# Side-chain swaps in a nanobody against a GIY-YIG nuclease

The target is a GIY-YIG nuclease family protein from a Candidatus Bathyarchaeota archaeon.

Target sequence: MKGVYVLMISVNRDIRINVGALGKINFDKGLYAYVGSGQNNLEKRIRRHLGKTKRKFWHIDYLLDSNHVRVVKFFQKDAEKPAECGIAERISLKGMPVDGFGSSDCKCKSHLFKIKDYQFFREFMQEST

Starting nanobody: QVKLQQSGGGLVQPGGSLRLSCAASESVNSKSEMGWYRQAPGNQRELVATISTRGYALYADSVKGRFTISRDNAKNTVYLQMNNLEPGDTAVYYCNLIVLTRYFEAKDYWGQGTQVTVSS

Predicted complex (target, then binder):
Amino acid sequence: MKGVYVLMISVNRDIRINVGALGKINFDKGLYAYVGSGQNNLEKRIRRHLGKTKRKFWHIDYLLDSNHVRVVKFFQKDAEKPAECGIAERISLKGMPVDGFGSSDCKCKSHLFKIKDYQFFREFMQEST
Amino acid sequence: QVKLQQSGGGLVQPGGSLRLSCAASESVNSKSEMGWYRQAPGNQRELVATISTRGYALYADSVKGRFTISRDNAKNTVYLQMNNLEPGDTAVYYCNLIVLTRYFEAKDYWGQGTQVTVSS
């Protein structure tokens, strides 16, 4: 099952986190959107993000390890990998990018954005509870 | 203020093709997205397709493989090629432009609407 997903992430206070090779990144309190894809099993990829893990593999793993950070909702769409960057570009019209986050293998500036709300994802993605 | 002028549309038989066009009245910056929505009577407006300045397209599942969106940045124009049309594609089609302004704000612009009718 291939697809793209967006995690809705709540940061409940201003924090500063060491994000691997990106270094220390400030995250203001608020709502964030993270865009990713799963090539074999989209649902397993999402479950990994929701679970506890001690191994830091992606930039998002460092952020989700904080006690002040929680995934509150996610969206998914059956789509090929190029749609990941398309969704990221669409989000960039409505959110502030965290530069360099999660984008080492594409030409997008970021896959993590601070946003005000998530209503526009309902236009083109399947909301999951 | 940007204005969107739509053209194309009309009556076509099932299996037929139509091409919609939408031109913006002025140049749009690189922080924009153009697209198409549609609304059939009694239904909510739904997304059909969008395309970024860099050419990344997104499609609704119902039109994937049949419709193609394209964008000519030099002409500030978006196109929707609609192939293998079905009666369920009958709707008013609206061009949409989303432009990032300042302070986390995006501004939406809408075309006047173009009727597409698919019937035998």
């Amino acid at each position: 099952m291939k697809g793209v997903y967006v995690l809705m992430i709540s940061v409940n206070r201003d924090i500063r986190i060491n994000v691997g090779a990106l270094g220390k990144i400030n995250f203001d309190k608020g709502l964030y959107a993270y865009v990713g894809s799963g090539q074999n099993n989209l649902e397993k990829r999402i479950r990994r993000h929701l679970g506890k893990t001690k191994r830091k593999f992606w930039h998002i793993d460092y952020l989700l390890d904080s006690n002040h950070v929680r995934v509150v909702k996610f969206f998914q769409k059956d789509a090929e990998k190029p749609a990941e960057c398309g969704i990221a570009e669409r989000i960039s019209l409505k959110g502030m990018p965290v530069d360099g986050f999660g984008s080492s293998d594409c030409k997008c500036k970021s896959h993590l954005f601070k946003i005000k709300d998530y209503q526009f994802f309902r236009e083109f993605m399947q909301e999951s509870t | 203020q940007v204005k969107l002028q739509q053209s194309g549309g009309g009556l076509v038989q099932p299996g037929g093709s139509l091409r919609l066009s939408c031109a913006a009245s002025e140049s749009v910056n690189s922080k924009s997205e153009m697209g198409w929505y549609r609304q059939a009577p009694g239904n909510q407006r739904e997304l059909v397709a969008t395309i970024s300045t860099r050419g990344y397209a997104l499609y609704a599942d119902s039109v994937k493989g049949r419709f193609t969106i394209s964008r000519d940045n030099a002409k500030n124009t978006v196109y929707l090629q609609m192939n293998n049309l079905e009666p369920g594609d009958t709707a008013v089609y609206y061009c949409n432009l989303i432009v990032l302004t300042r302070y986390f704000e995006a501004k939406d612009y809408w075309g006047q609407g173009t009727q597409v009718t698919v019937s035998s």

All structures here are models, and the effects on binding are computed estimates without experimental confirmation. Residues are numbered sequentially along each chain, not by an antibody scheme.

The starting nanobody sits across the target helix that carries Glu89, Arg90 and Leu93. Its CDR1 residue Glu33 forms a salt bridge with target Arg90, while CDR2 covers the stretch from target Cys85 to Glu89. CDR3 rests on target Leu93 and the loop beyond it, and the framework reaches target Lys77, Arg90, Glu123 and Phe124.

## 1. p.Tyr103Pro

Binder Tyr103, in CDR3, has no consistent contact with the target. The swap is predicted to stabilize the complex, and this variant becomes the current lead. Proline finds no steady partner either, and binder Leu47 loses contact with target Phe124, so the contacts do not explain the gain. Proline may restrict the loop to a useful shape.

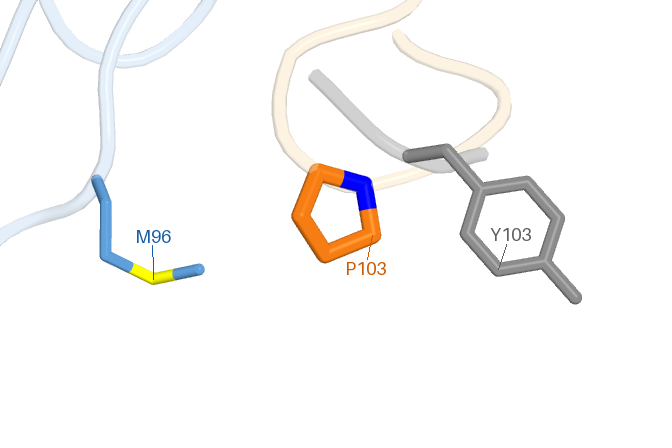
The p.Tyr103Pro swap near target Met96, with the old binder laid onto the new pose (old side chain gray, new orange, target residues blue). Only one of the repeated predictions is pictured each time, with dashes for its possible hydrogen bonds; the text goes by what most predictions agree on, which may be fewer bonds.

## 2. p.Arg54Asn + p.Ile98Met

In CDR2, Arg54 forms a salt bridge with target Glu89 and a hydrogen bond to the backbone of target Lys107. In CDR3, Ile98 lies against target Leu93. Predicted affinity is higher with the pair, and both swaps are kept. Asn54 hydrogen-bonds to target Glu89, while Met98 reaches target Lys94 as well as Leu93. Methionine's extra reach may help, but this step cannot separate the two contributions.

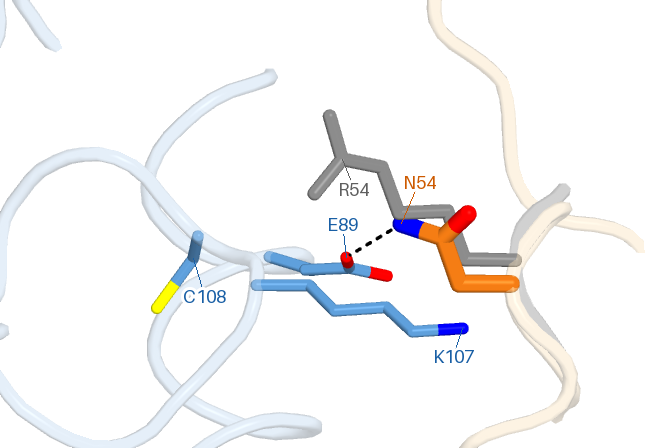
The p.Arg54Asn swap beside target Glu89, Lys107 and Cys108.

## 3. p.Met98Asp

Binder Met98 spans target Leu93 and Lys94. With aspartate, predicted affinity is far lower, and the current lead stands. The variant has no reliable placement on the target. A short, charged side chain is probably a poor cover for leucine, since it must shed water to lie against a nonpolar surface.

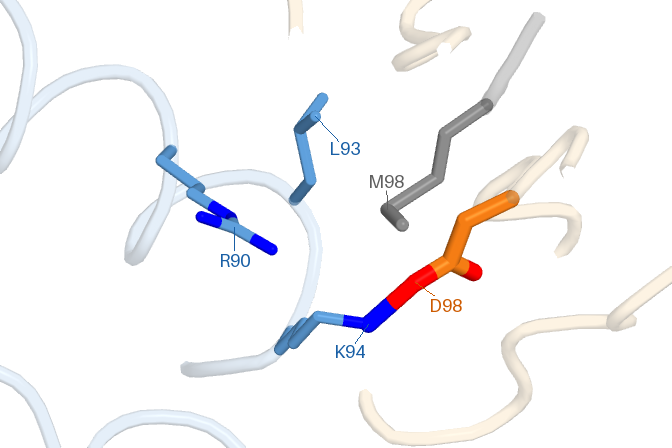
The p.Met98Asp swap with target Arg90, Leu93 and Lys94.

## 4. p.Leu58Ile

Leu58 of CDR2 touches target Ala83, Gly86, Ile87 and Phe124. Isoleucine is predicted to stabilize the complex and joins the current lead. It trades target Ala83 for Arg90 and retains the other partners. Branching closer to the backbone may fit this face of the helix better while preserving hydrophobic character.

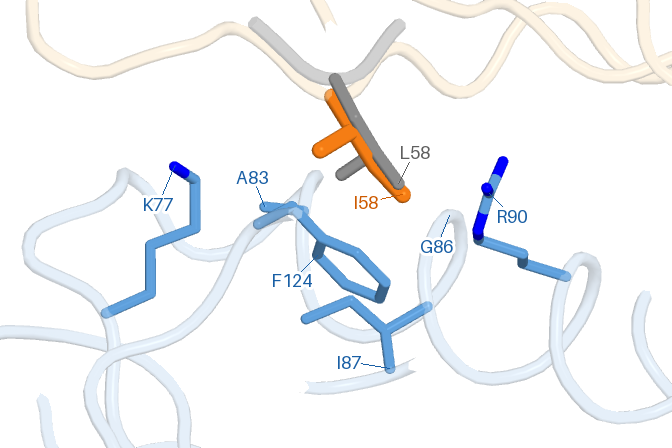
The p.Leu58Ile swap among target Ala83, Gly86, Ile87, Arg90 and Phe124.

## 5. p.Phe104Val

The ring of CDR3 Phe104 lies along target Gly95, Met96 and Pro97. Valine is predicted to destabilize the complex greatly, so phenylalanine stays. No dependable pose emerges. Valine is likely too small to cover the stretch of loop that the flat ring spans.

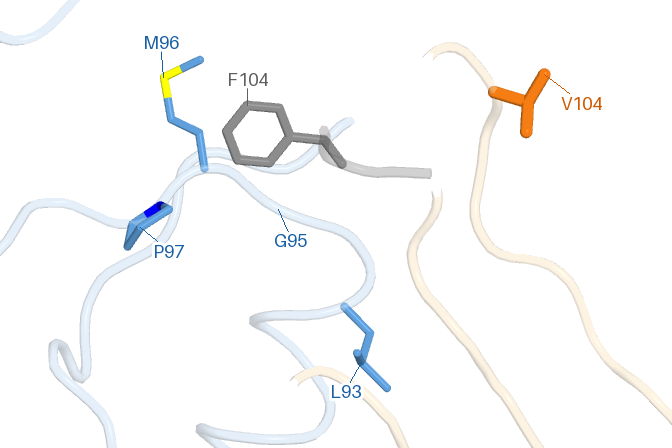
The p.Phe104Val variant laid onto the earlier pose, by target Leu93, Gly95, Met96 and Pro97.

## 6. p.Glu33Ser

Binder Glu33 rests against target Arg90 and pairs with its charge. Predicted affinity is much lower after this swap, which is dropped. The binding geometry becomes uncertain. Serine lacks both the charge and the length of glutamate, suggesting that the salt bridge is an important anchor.

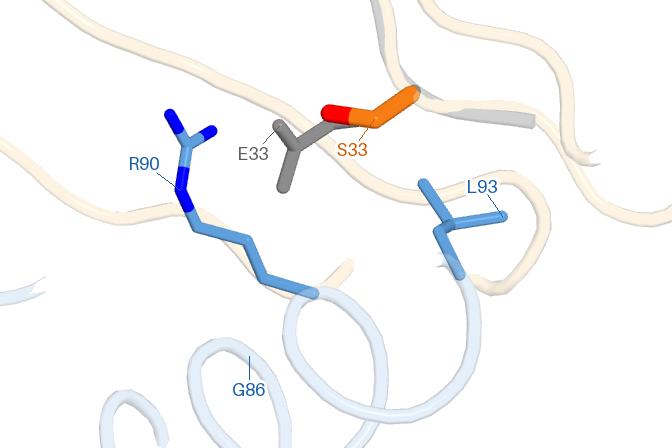
The p.Glu33Ser variant laid onto the earlier pose, by target Gly86, Arg90 and Leu93.

## 7. p.Met98Val

This step returns to binder Met98, over target Leu93 and Lys94. Valine gives lower predicted affinity, and methionine remains. Val98 touches only target Leu93. Binder Leu47 also loses target Phe124, and binder Ala106 loses target Leu93. The penalty is milder than with aspartate, consistent with a site that favors both nonpolar character and length.

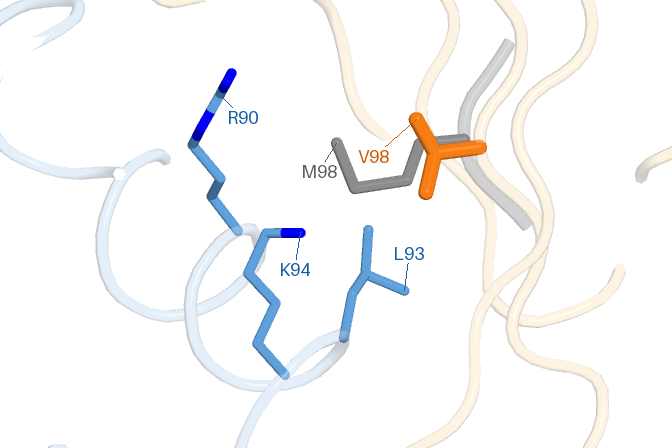
The p.Met98Val swap with target Arg90, Leu93 and Lys94.

## 8. p.Asn54Asp

In the current lead, Asn54 hydrogen-bonds to target Glu89 and leans on target Lys107. The swap is predicted to destabilize the complex severely and is not kept. No trustworthy pose is found. Aspartate has nearly the shape of asparagine, so repulsion from target Glu89 is a likely cause. That would also explain why arginine and asparagine are both tolerated.

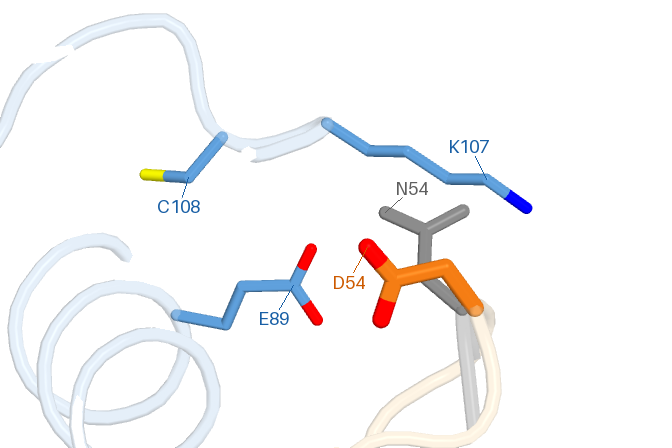
The p.Asn54Asp variant laid onto the earlier pose, by target Glu89, Lys107 and Cys108.

## 9. p.Asn54Asp + p.Tyr56Lys

Binder Asn54 meets target Glu89 and Lys107. Nearby in CDR2, Tyr56 covers target Cys85, Gly86, Glu89 and Cys106 and hydrogen-bonds to the Lys107 backbone. Predicted affinity is far lower, leaving the current lead unchanged. The model settles on no clear arrangement. Adding a positive charge does not rescue Asp54, though lysine's own effect cannot be isolated.

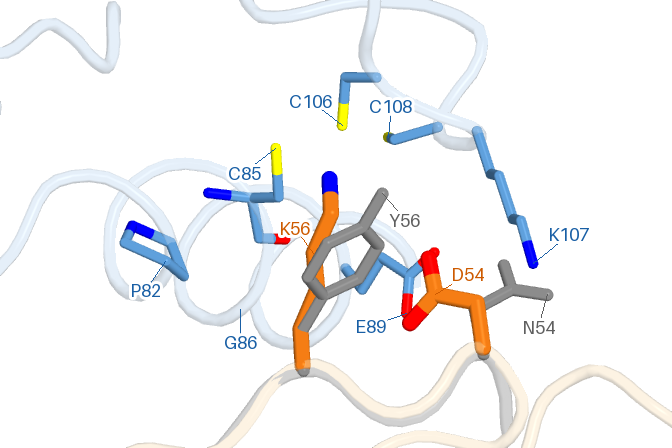
The p.Asn54Asp + p.Tyr56Lys variant laid onto the earlier pose, by target Cys85, Gly86, Glu89, Cys106 and Lys107.

## 10. p.Tyr56Phe + p.Phe104Ile

Binder Tyr56 links the target helix to the backbone of target Lys107, and binder Phe104 covers target Gly95 to Pro97. Together the swaps are predicted to destabilize the complex sharply, and neither is retained. The pose is too uncertain to read. One swap removes a hydroxyl and the other an aromatic ring, and either or both could be responsible.

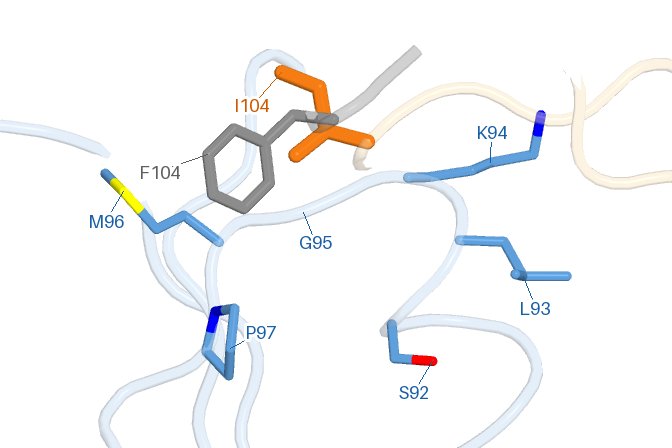
The p.Phe104Ile swap beside the target stretch from Ser92 to Pro97.

## 11. p.Glu105Trp

Glu105 of CDR3 only grazes target Leu93. Tryptophan makes predicted affinity much lower, so the current lead holds. The variant cannot be placed with confidence, and so marginal an original contact does not explain the loss.

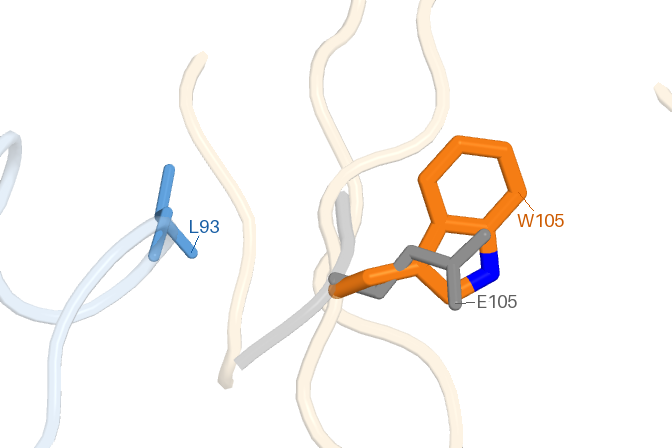
The p.Glu105Trp variant laid onto the earlier pose, by target Leu93.

## 12. p.Glu105Val

Binder Glu105, at the fringe of target Leu93, now becomes a small hydrophobic residue. Predicted affinity is again far lower, and glutamate stays. There is no convincing pose. Since valine and tryptophan both fare badly, bulk alone is an unlikely cause. The loop may need a charged or polar residue here.

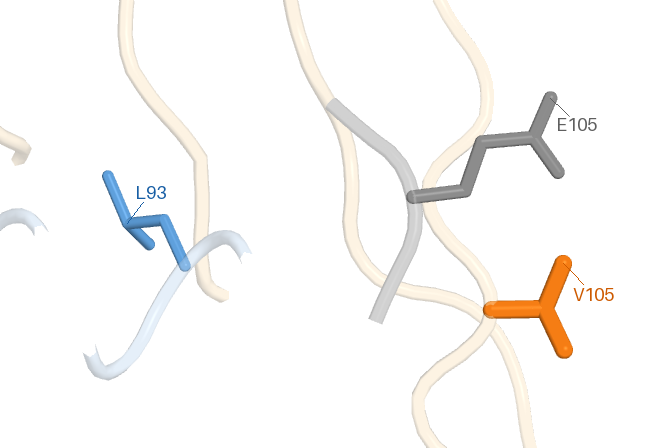
The p.Glu105Val swap near target Leu93.

## 13. p.Tyr56Gly

Binder Tyr56 contacts target Cys85, Gly86, Glu89, Cys106 and the Lys107 backbone. Glycine is predicted to destabilize the complex heavily and is set aside. The nanobody's position is left unresolved. Removing the side chain presumably costs both packing and the hydrogen bond, and may loosen CDR2.

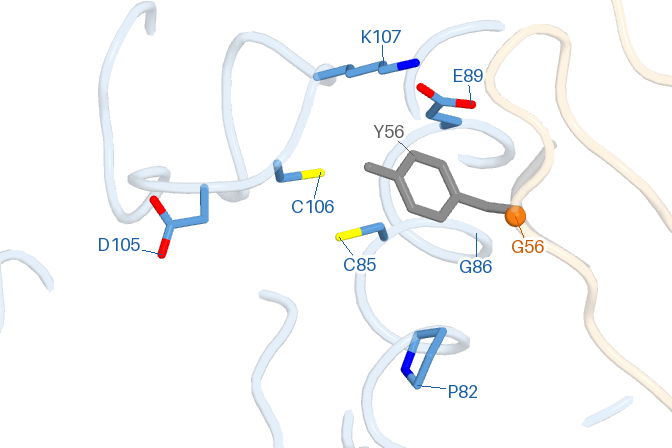
The p.Tyr56Gly variant laid onto the earlier pose, by target Cys85, Gly86, Glu89, Cys106 and Lys107.

## 14. p.Phe104Val + p.Glu105Phe

Binder Phe104 sits on target Gly95, Met96 and Pro97, while its neighbor Glu105 brushes target Leu93. The pair gives far lower predicted affinity and is discarded. The nanobody adopts a different pose, with Val104 skimming target Pro82, Ala83 and Gly86, and Phe105 against target Lys77, Ala83, Ile87, Phe120 and Met125. A ring one position along apparently cannot restore the original arrangement.

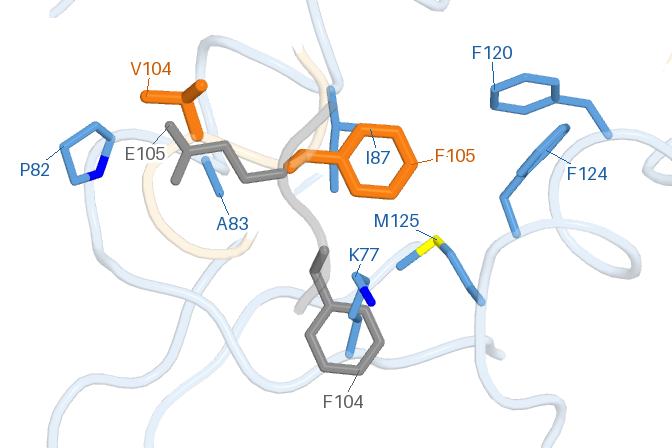
The p.Phe104Val + p.Glu105Phe swaps, with the old binder laid onto the new pose, by target Lys77, Pro82, Ala83, Ile87, Phe120 and Met125.

## 15. p.Ala106Ser

Ala106 of CDR3 rests against target Leu93. Serine is predicted to stabilize the complex and is carried forward. It touches target Leu93 and Lys94 only lightly, but binder Lys31, Glu33 and Pro103 gain contacts with target Ser92, Leu93 and Met96, respectively. The benefit may be indirect, arising from how CDR1 and CDR3 settle.

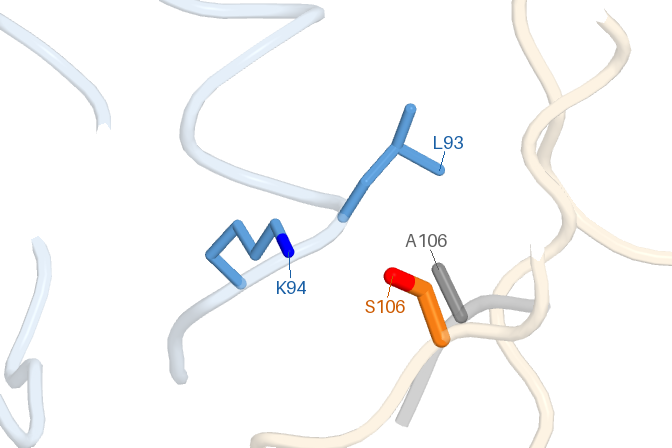
The p.Ala106Ser swap near target Leu93 and Lys94.

## The resulting design

The best design carries p.Arg54Asn + p.Leu58Ile + p.Ile98Met + p.Tyr103Pro + p.Ala106Ser. Its predicted affinity is far higher than that of the starting nanobody, and its interface is modeled with moderate confidence.

Final sequence: QVKLQQSGGGLVQPGGSLRLSCAASESVNSKSEMGWYRQAPGNQRELVATISTNGYAIYADSVKGRFTISRDNAKNTVYLQMNNLEPGDTAVYYCNLMVLTRPFESKDYWGQGTQVTVSS

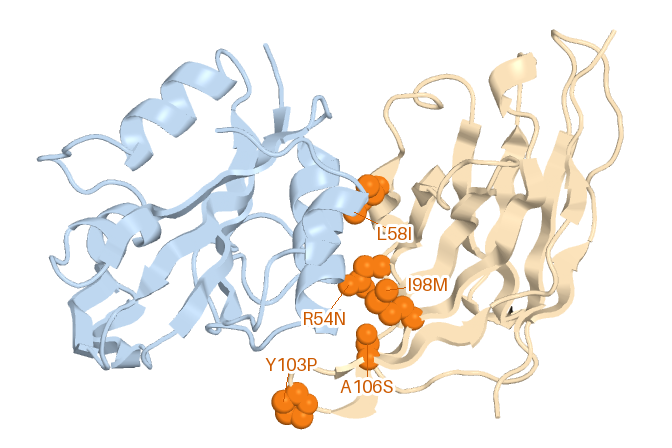
The whole final complex, with the target pale blue, the binder pale orange and the side chains that differ from the start as orange spheres.

## What this target wants from a binder

The predictions favor a binder that covers the target helix and respects its charges. This means glutamate at binder position 33 for target Arg90, and an uncharged asparagine at 54, near target Glu89 and Lys107. Packing is best served by tyrosine at binder position 56, isoleucine at 58, a long nonpolar methionine at 98 and phenylalanine at 104. Framework residues Tyr37, Leu47, Asp61 and Lys64 extend the modeled interface.

In CDR3, the models also prefer Pro103, Glu105 and Ser106, despite their sparse contacts. They disfavor aspartate at binder positions 54 and 98, the shorter side chains tried at 33, 56, 98 and 104, and hydrophobic replacements at 105.